# Substitutions in a minibinder against a Bacteroidales four-helix bundle

The target was a four-helix bundle protein from Bacteroidales, or possibly one domain of it. The site lay mostly on helices, where a small hydrophobic patch was flanked by arginines, lysines and a few glutamates.

Target sequence: MNYENLPVYKATFDLLLFVYRNTTRMQREYRYTLAEETKRALQEVLVAIYRANLTAEKLPHIEEARRELVRVRTLFRLMRELKQLSKGQQALVVEGIAEISKQLAAWEKYVKKNKEGERGE

Starting minibinder, 81 residues: MTLEDLEKLAAENPELGEKLELAIDYALVKKDGDDDDDDDDDDLEEYLEAVIKLSVEFVEKNPDADSVDALKAFKKIAKAQ

This is the structural model for those sequences.
Amino acid sequence: MNYENLPVYKATFDLLLFVYRNTTRMQREYRYTLAEETKRALQEVLVAIYRANLTAEKLPHIEEARRELVRVRTLFRLMRELKQLSKGQQALVVEGIAEISKQLAAWEKYVKKNKEGERGE
Amino acid sequence: MTLEDLEKLAAENPELGEKLELAIDYALVKKDGDDDDDDDDDDLEEYLEAVIKLSVEFVEKNPDADSVDALKAFKKIAKAQ
């Protein structure tokens, strides 16, 4: 199916857009390092979601997305500590991460439940 | 509960750890309402330990709460501290 319609894809893409929109005026040294690393980590989450949608064996890709989300959260925390995000911006980031985390956890649970049902037969 | 105790709990329960990192991230947003670069580390650590303790209690009482629901509770906890 079209992965772009998945709520988790949309939430992740919106957070990636947030980074592109909100790091253009960051101090130059952080813009070329920290901001780029954050964009790359979010792109890896999107790629993992895309792969999970395309394959029957979804768990490894969902788990990869969750691992990359840990890296995303850490990079945003660092941006805030370095004063490169405002308080309001960081609050929006935390909300976005919570939404992505919710969707990945639900997807993982659904996939695990389906595998248990197959074995239980 | 200390931060060290949290690390042990998170290692035993990754889902709990993931939610508690949201609590920490939000608590840091609230505490950083002052623009002063010279934070008092003792006050911050005390604040975070209080938020973490109450957030752990919430998650333990509400094991089915998702990260969005948990974050809503963590915001209330952080504001009360």

Every structure here was computed, and every verdict on binding came from a prediction, not an experiment. Each variant was built on the best design so far, the incumbent, and compared with it. All substitutions were in the binder.

## Ser67 to His

We began in the binder's fourth helix, where Ser67 lay against target Ala98 and Lys102 and hydrogen-bonded to Ser101. Histidine brought a large predicted loss, with no reliable binding pose. The starting design may have depended on that hydrogen bond.

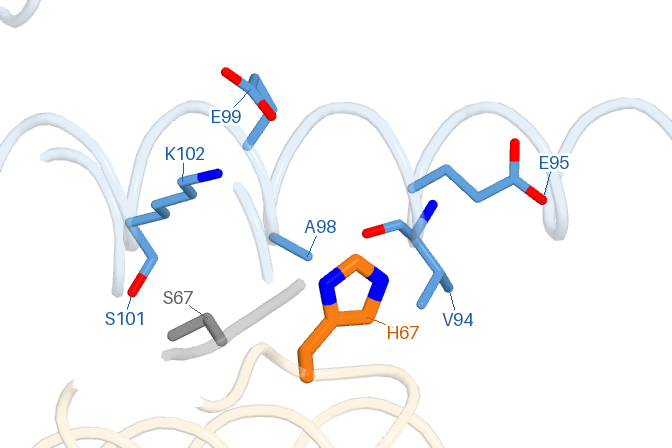
Ser67 to His, overlaid on the earlier pose, with the old side chain gray, the new one orange and target residues, including Ala98, Ser101 and Lys102, blue. Here and below, any dashes link polar atoms that lie close in one sampled model; the text counts only contacts that most of the models share.

## Glu18 to Asp and Val68 to Lys

Glu18 formed a salt bridge with target Arg66 and a hydrogen bond with Ser101, while Val68 nestled against target Ala98, Glu99 and Lys102. The pair was predicted to be strongly deleterious, and the pose became uncertain. Aspartate's shorter reach could have been responsible, as could a new positive charge beside target Lys102.

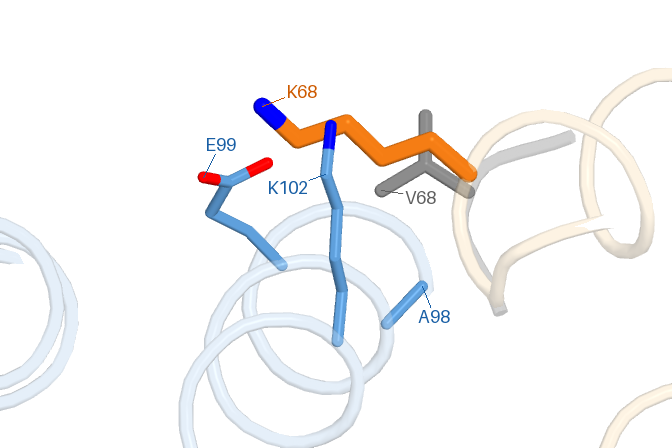
Val68 to Lys, overlaid on the earlier pose, near target Ala98, Glu99 and Lys102.

## Glu15 to Val

Glu15, in the second helix, also paired with target Arg66. With valine came a predicted loss and no dependable pose. Removing an acid from such a basic neighborhood was the likely cost.

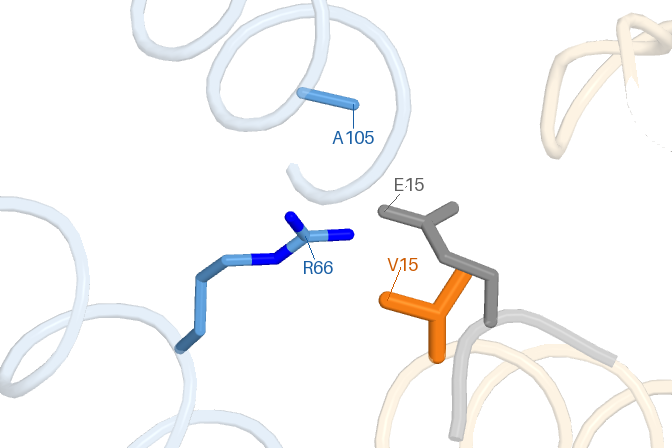
Glu15 to Val, with target Arg66 and Ala105.

## Glu21 to Gln and Val68 to Ser

Glu21 rested on target Arg73 and made a salt bridge with Arg77; Val68 touched target Ala98, Glu99 and Lys102. The predicted loss was large, and the binder could not be placed with confidence. Serine offers little nonpolar surface and glutamine no charge, but their effects could not be separated.

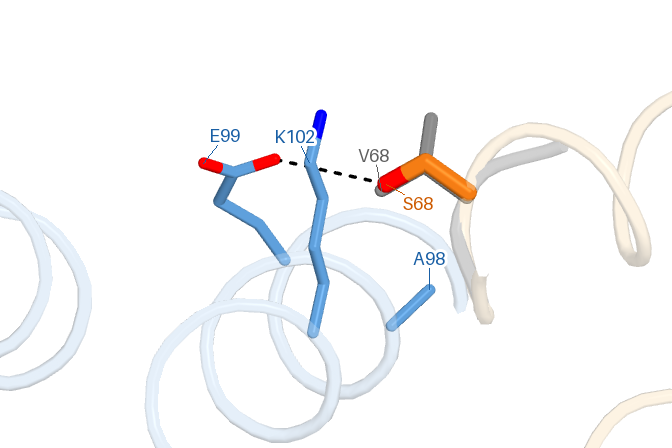
Val68 to Ser, with target Ala98, Glu99 and Lys102.

## Glu15 to Phe and Asp37 to Asn

This variant replaced Glu15, the partner of target Arg66, and loop residue Asp37, which only grazed target Lys83. It was predicted to be deleterious and gave no trustworthy pose. As with valine, the missing charge at position 15 might have sufficed, although a second acid went too.

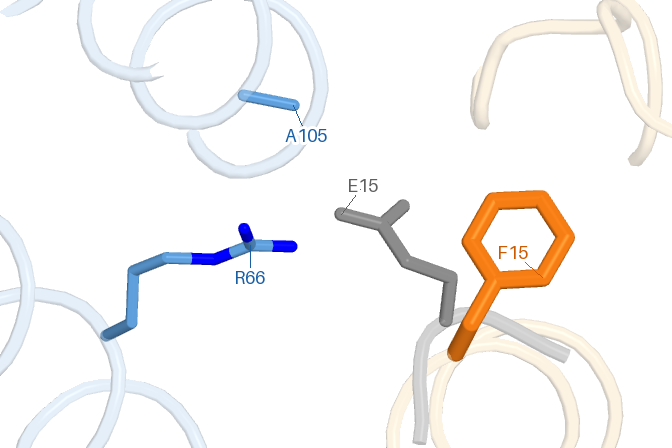
Glu15 to Phe, with target Arg66 and Ala105.

## Leu54 to Lys and Ser67 to Pro

Leu54, in the third helix, had no consistent contact with the target, whereas Ser67 touched target Ala98, Ser101 and Lys102. A predicted loss followed, with the pose unresolved. Proline lacks serine's hydroxyl and constrains the backbone, while lysine might have disturbed the binder's own packing.

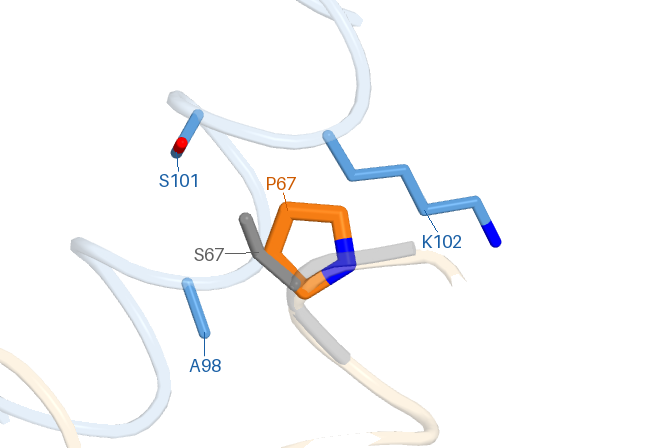
Ser67 to Pro, with target Ala98, Ser101 and Lys102.

## Ser67 to Thr

Next, Ser67, the hydrogen-bond partner of target Ser101, became threonine. Even this was predicted to be deleterious, and no convincing pose emerged. Threonine keeps the hydroxyl, so chemistry alone did not explain it; perhaps its branching altered the local geometry.

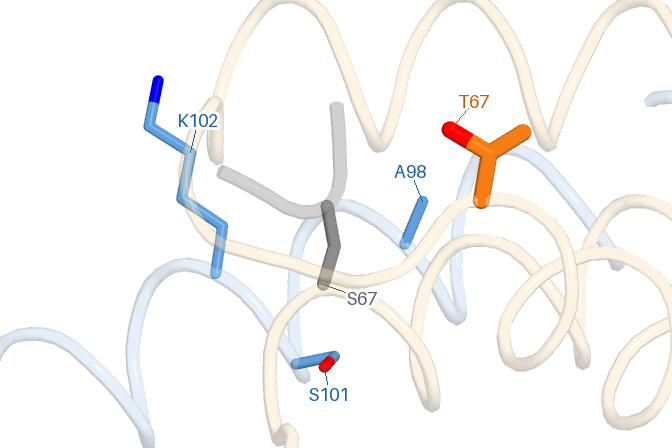
Ser67 to Thr, overlaid on the earlier pose, near target Ala98, Ser101 and Lys102.

## Val68 to Glu

Here only Val68 changed, at its contact with target Ala98, Glu99 and Lys102. Glutamate produced a large predicted loss and left the pose in doubt. Since variants carrying lysine or serine had fared similarly, the position probably needed compact nonpolar packing more than any charge.

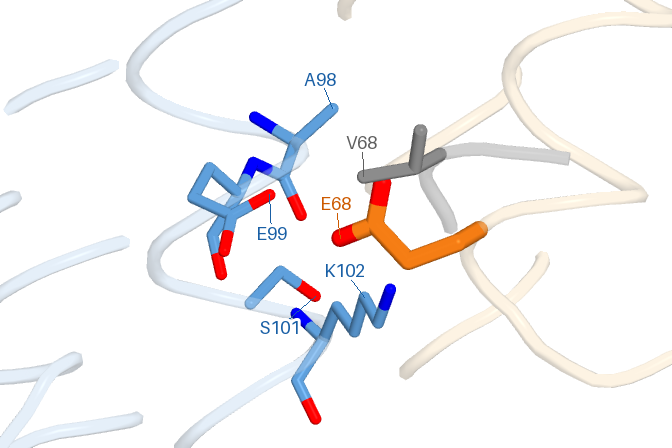
Val68 to Glu, overlaid on the earlier pose, near target Ala98, Glu99 and Lys102.

## Gly33 to Gln and Leu71 to Ala

Gly33, in a loop, brushed target Lys87, and Leu71, in the fourth helix, covered target Val94, Glu95 and Ala98. Together the substitutions were predicted to be strongly deleterious, without a reliable pose. Alanine probably left the hydrophobic patch poorly covered, though losing glycine's flexibility could have contributed.

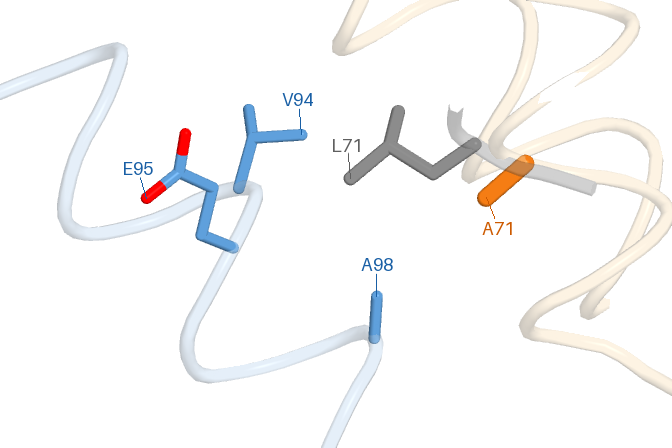
Leu71 to Ala, with target Val94, Glu95 and Ala98.

## Val29 to Asn and Val68 to Lys

Val29, in the second helix, leaned on target Lys87 and Gln90, and Val68 on target Ala98, Glu99 and Lys102. The result was a large predicted loss with an uncertain pose. Both nonpolar contacts had turned polar, and either could have mattered.

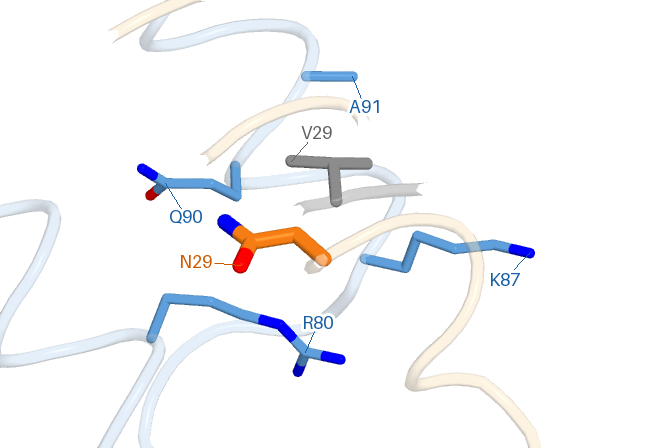
Val29 to Asn, overlaid on the earlier pose, near target Lys87, Gln90 and Ala91.

## Leu28 to Arg and Val68 to Ala

Leu28 scarcely reached target Glu81, while Val68 sat against target Ala98, Glu99 and Lys102. This combination was predicted to be strongly deleterious, and no firm pose was found. Alanine may have been too small to fill valine's place, or the basic site may have repelled the arginine.

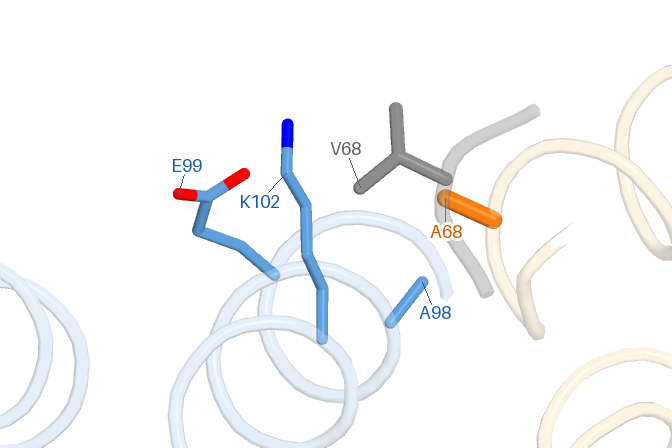
Val68 to Ala, overlaid on the earlier pose, near target Ala98, Glu99 and Lys102.

## Tyr26 to Asn and Val29 to Asp

Tyr26 made glancing contact with target Val94, and Val29 lay against target Lys87 and Gln90. Replacing both gave a large predicted loss and no dependable pose. Whatever attraction aspartate offered the lysine, it apparently could not offset the lost nonpolar surface. The starting design remained the incumbent.

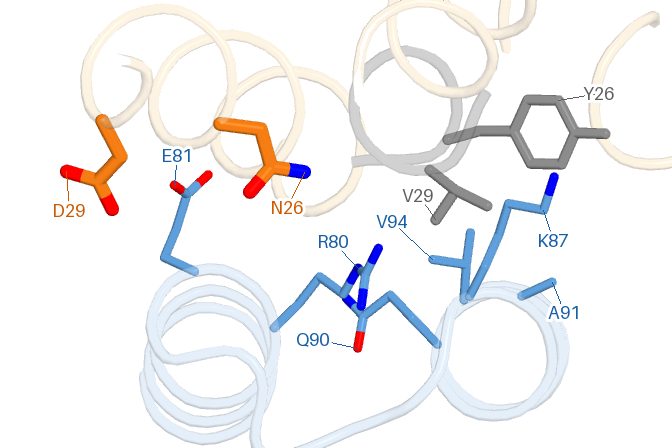
Tyr26 to Asn and Val29 to Asp, overlaid on the earlier pose, near target Lys87, Gln90 and Val94.

## Lys30 to Val

Lys30, at the end of the second helix, had no lasting contact with the target. Valine delivered a large predicted gain, and this variant became the incumbent.

The backbone of Val30 now hydrogen-bonded to target Lys87. Binder Tyr26 settled onto target Val94, Leu28 onto target Arg80, and Val29 onto target Ala91. Meanwhile Val29 lost contact with target Lys87, and binder Asp32 lost its salt bridge to target Arg80. Because the new bond used the backbone, the side chain's role was probably indirect: removing a positive charge may have let this helix end seat better against a basic surface.

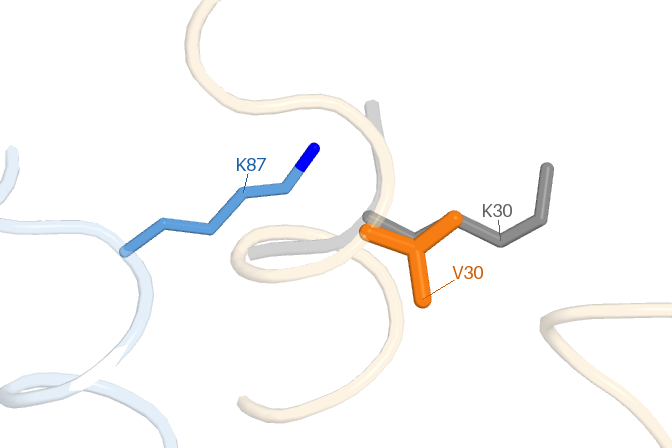
Lys30 to Val, with target Lys87.

## Leu22 to Trp and Asp66 to Gln

With Val30 carried forward, Leu22 still packed against target Ile97 and Ala98, and loop residue Asp66 formed a salt bridge with target Lys102. Changing both was predicted to be strongly deleterious, leaving no credible pose. Tryptophan may have crowded the patch, and glutamine could not preserve the salt bridge.

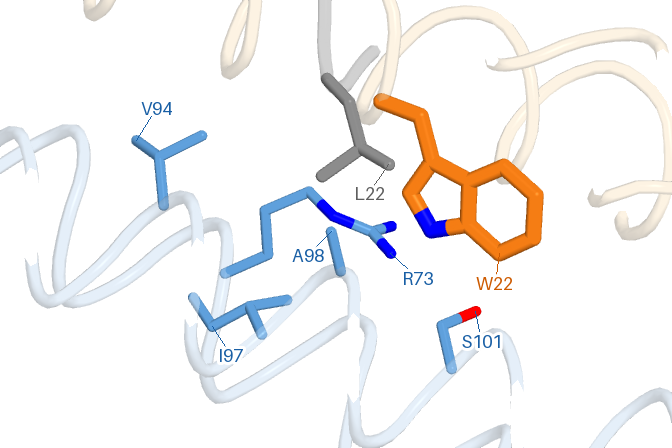
Leu22 to Trp, with target Val94, Ile97 and Ala98.

## Leu22 to Asp and Ile24 to Lys

Leu22 faced target Ile97 and Ala98, while Ile24 just skimmed target Arg77. The predicted loss was large and the pose unreliable. Burying a carboxylate against nonpolar residues is costly, and a lysine near that arginine could have added repulsion.

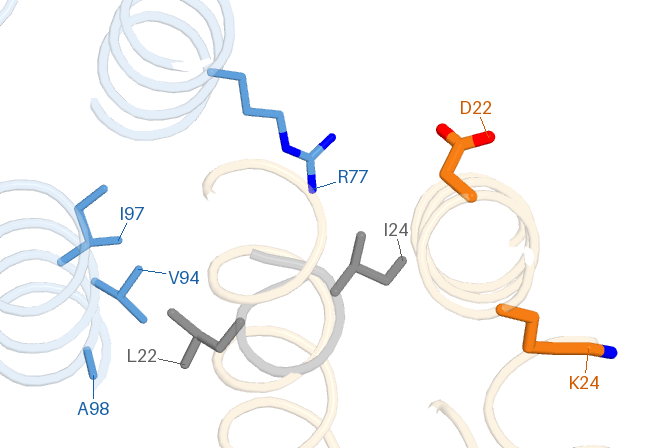
Leu22 to Asp and Ile24 to Lys, overlaid on the earlier pose, near target Arg77, Ile97 and Ala98.

## Glu21 to Leu and Val56 to Ile

Glu21 touched target Arg73 and paired with Arg77; Val56, in the third helix, made no regular target contact. This variant was predicted to be neutral, so neither substitution was kept.

Leu21 still lay against target Arg73, and Ile56 stayed out of the interface. Target Arg77 lost its salt bridges to both position 21 and binder Asp25, and the Val30 backbone bond disappeared. Binder Leu28 shifted from target Arg80 to Arg77, while Val29 regained target Lys87 and Asp32 its salt bridge with target Arg80. These exchanges may have balanced out, suggesting that charge at position 21 was dispensable here.

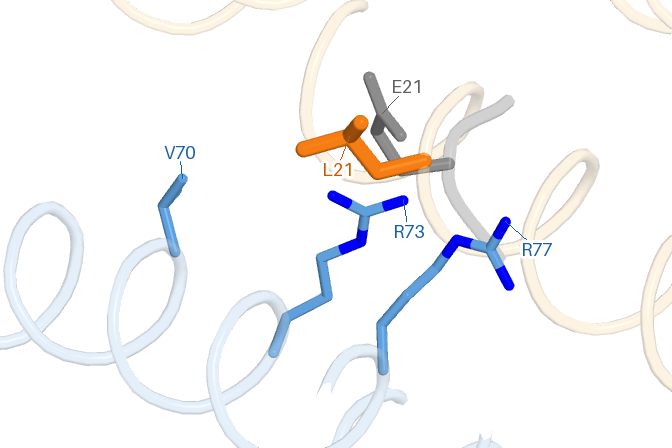
Glu21 to Leu, with target Arg73 and Arg77.

## Ile52 to Leu and Ser67 to His

Ile52, in the third helix, had no persistent target contact, and Ser67 still touched target Ala98 and Lys102 and hydrogen-bonded to Ser101. The pair was predicted to be beneficial and became the incumbent.

His67 packed against all three target residues without the hydrogen bond, while Leu52 remained outside the interface. Binder Glu15 lost its salt bridge to target Arg66, Glu18 its hydrogen bond to target Ser101, and Leu71 its contact with target Ala98. The contacts did not readily explain the gain. Histidine alone had brought a large predicted loss in the starting design, so its effect may have depended on Val30, Leu52 or both, and neither new substitution could take sole credit.

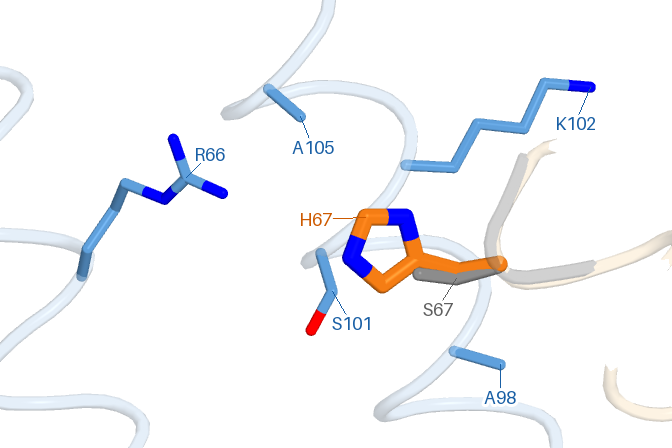
Ser67 to His, with target Ala98, Ser101 and Lys102.

## What this target wants from a binder

The best design overall combined Lys30 to Val, Ile52 to Leu and Ser67 to His. It showed a large predicted gain over the start and a confidently modelled interface.

Final sequence: MTLEDLEKLAAENPELGEKLELAIDYALVVKDGDDDDDDDDDDLEEYLEAVLKLSVEFVEKNPDADHVDALKAFKKIAKAQ

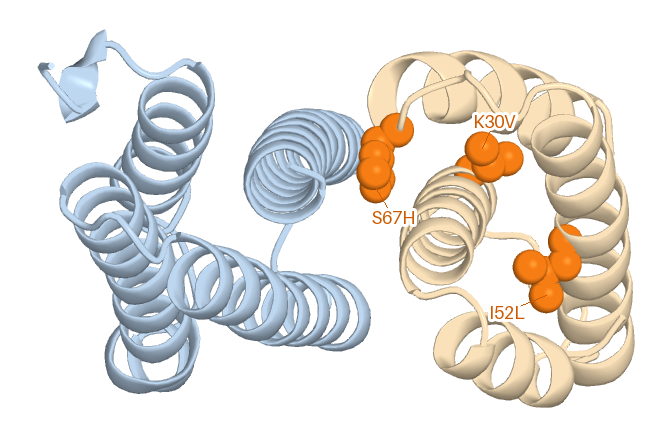
The final complex, with the target pale blue, the binder pale orange and side chains that differ from the start as orange spheres.

The predictions favored a nonpolar center, with binder Leu22, Tyr26, Val68 and Leu71 covering target Val94, Ile97 and Ala98, and binder Val29 against target Lys87, Gln90 and Ala91. Variants with polar, charged or very differently sized residues at these positions all gave predicted losses, although only position 68 was tested alone.

Around that center, they favored acids facing the target's basic residues. In the final model, binder Glu15 paired with target Lys109, Glu18 with Arg66, Glu21 and Asp25 with Arg77, Asp32 with Lys83, and Asp66 with Lys102. Binder Lys75 supplied the reverse pairing with target Glu95. The acid at position 15 appeared worth keeping, whereas position 21 tolerated leucine in one paired variant.

Finally, the predictions favored valine over lysine at binder position 30, near target Lys87, and histidine at position 67 only in the company of Val30 and Leu52. They argued against adding positive charge near the basic rim and against trading nonpolar packing for a possible salt bridge.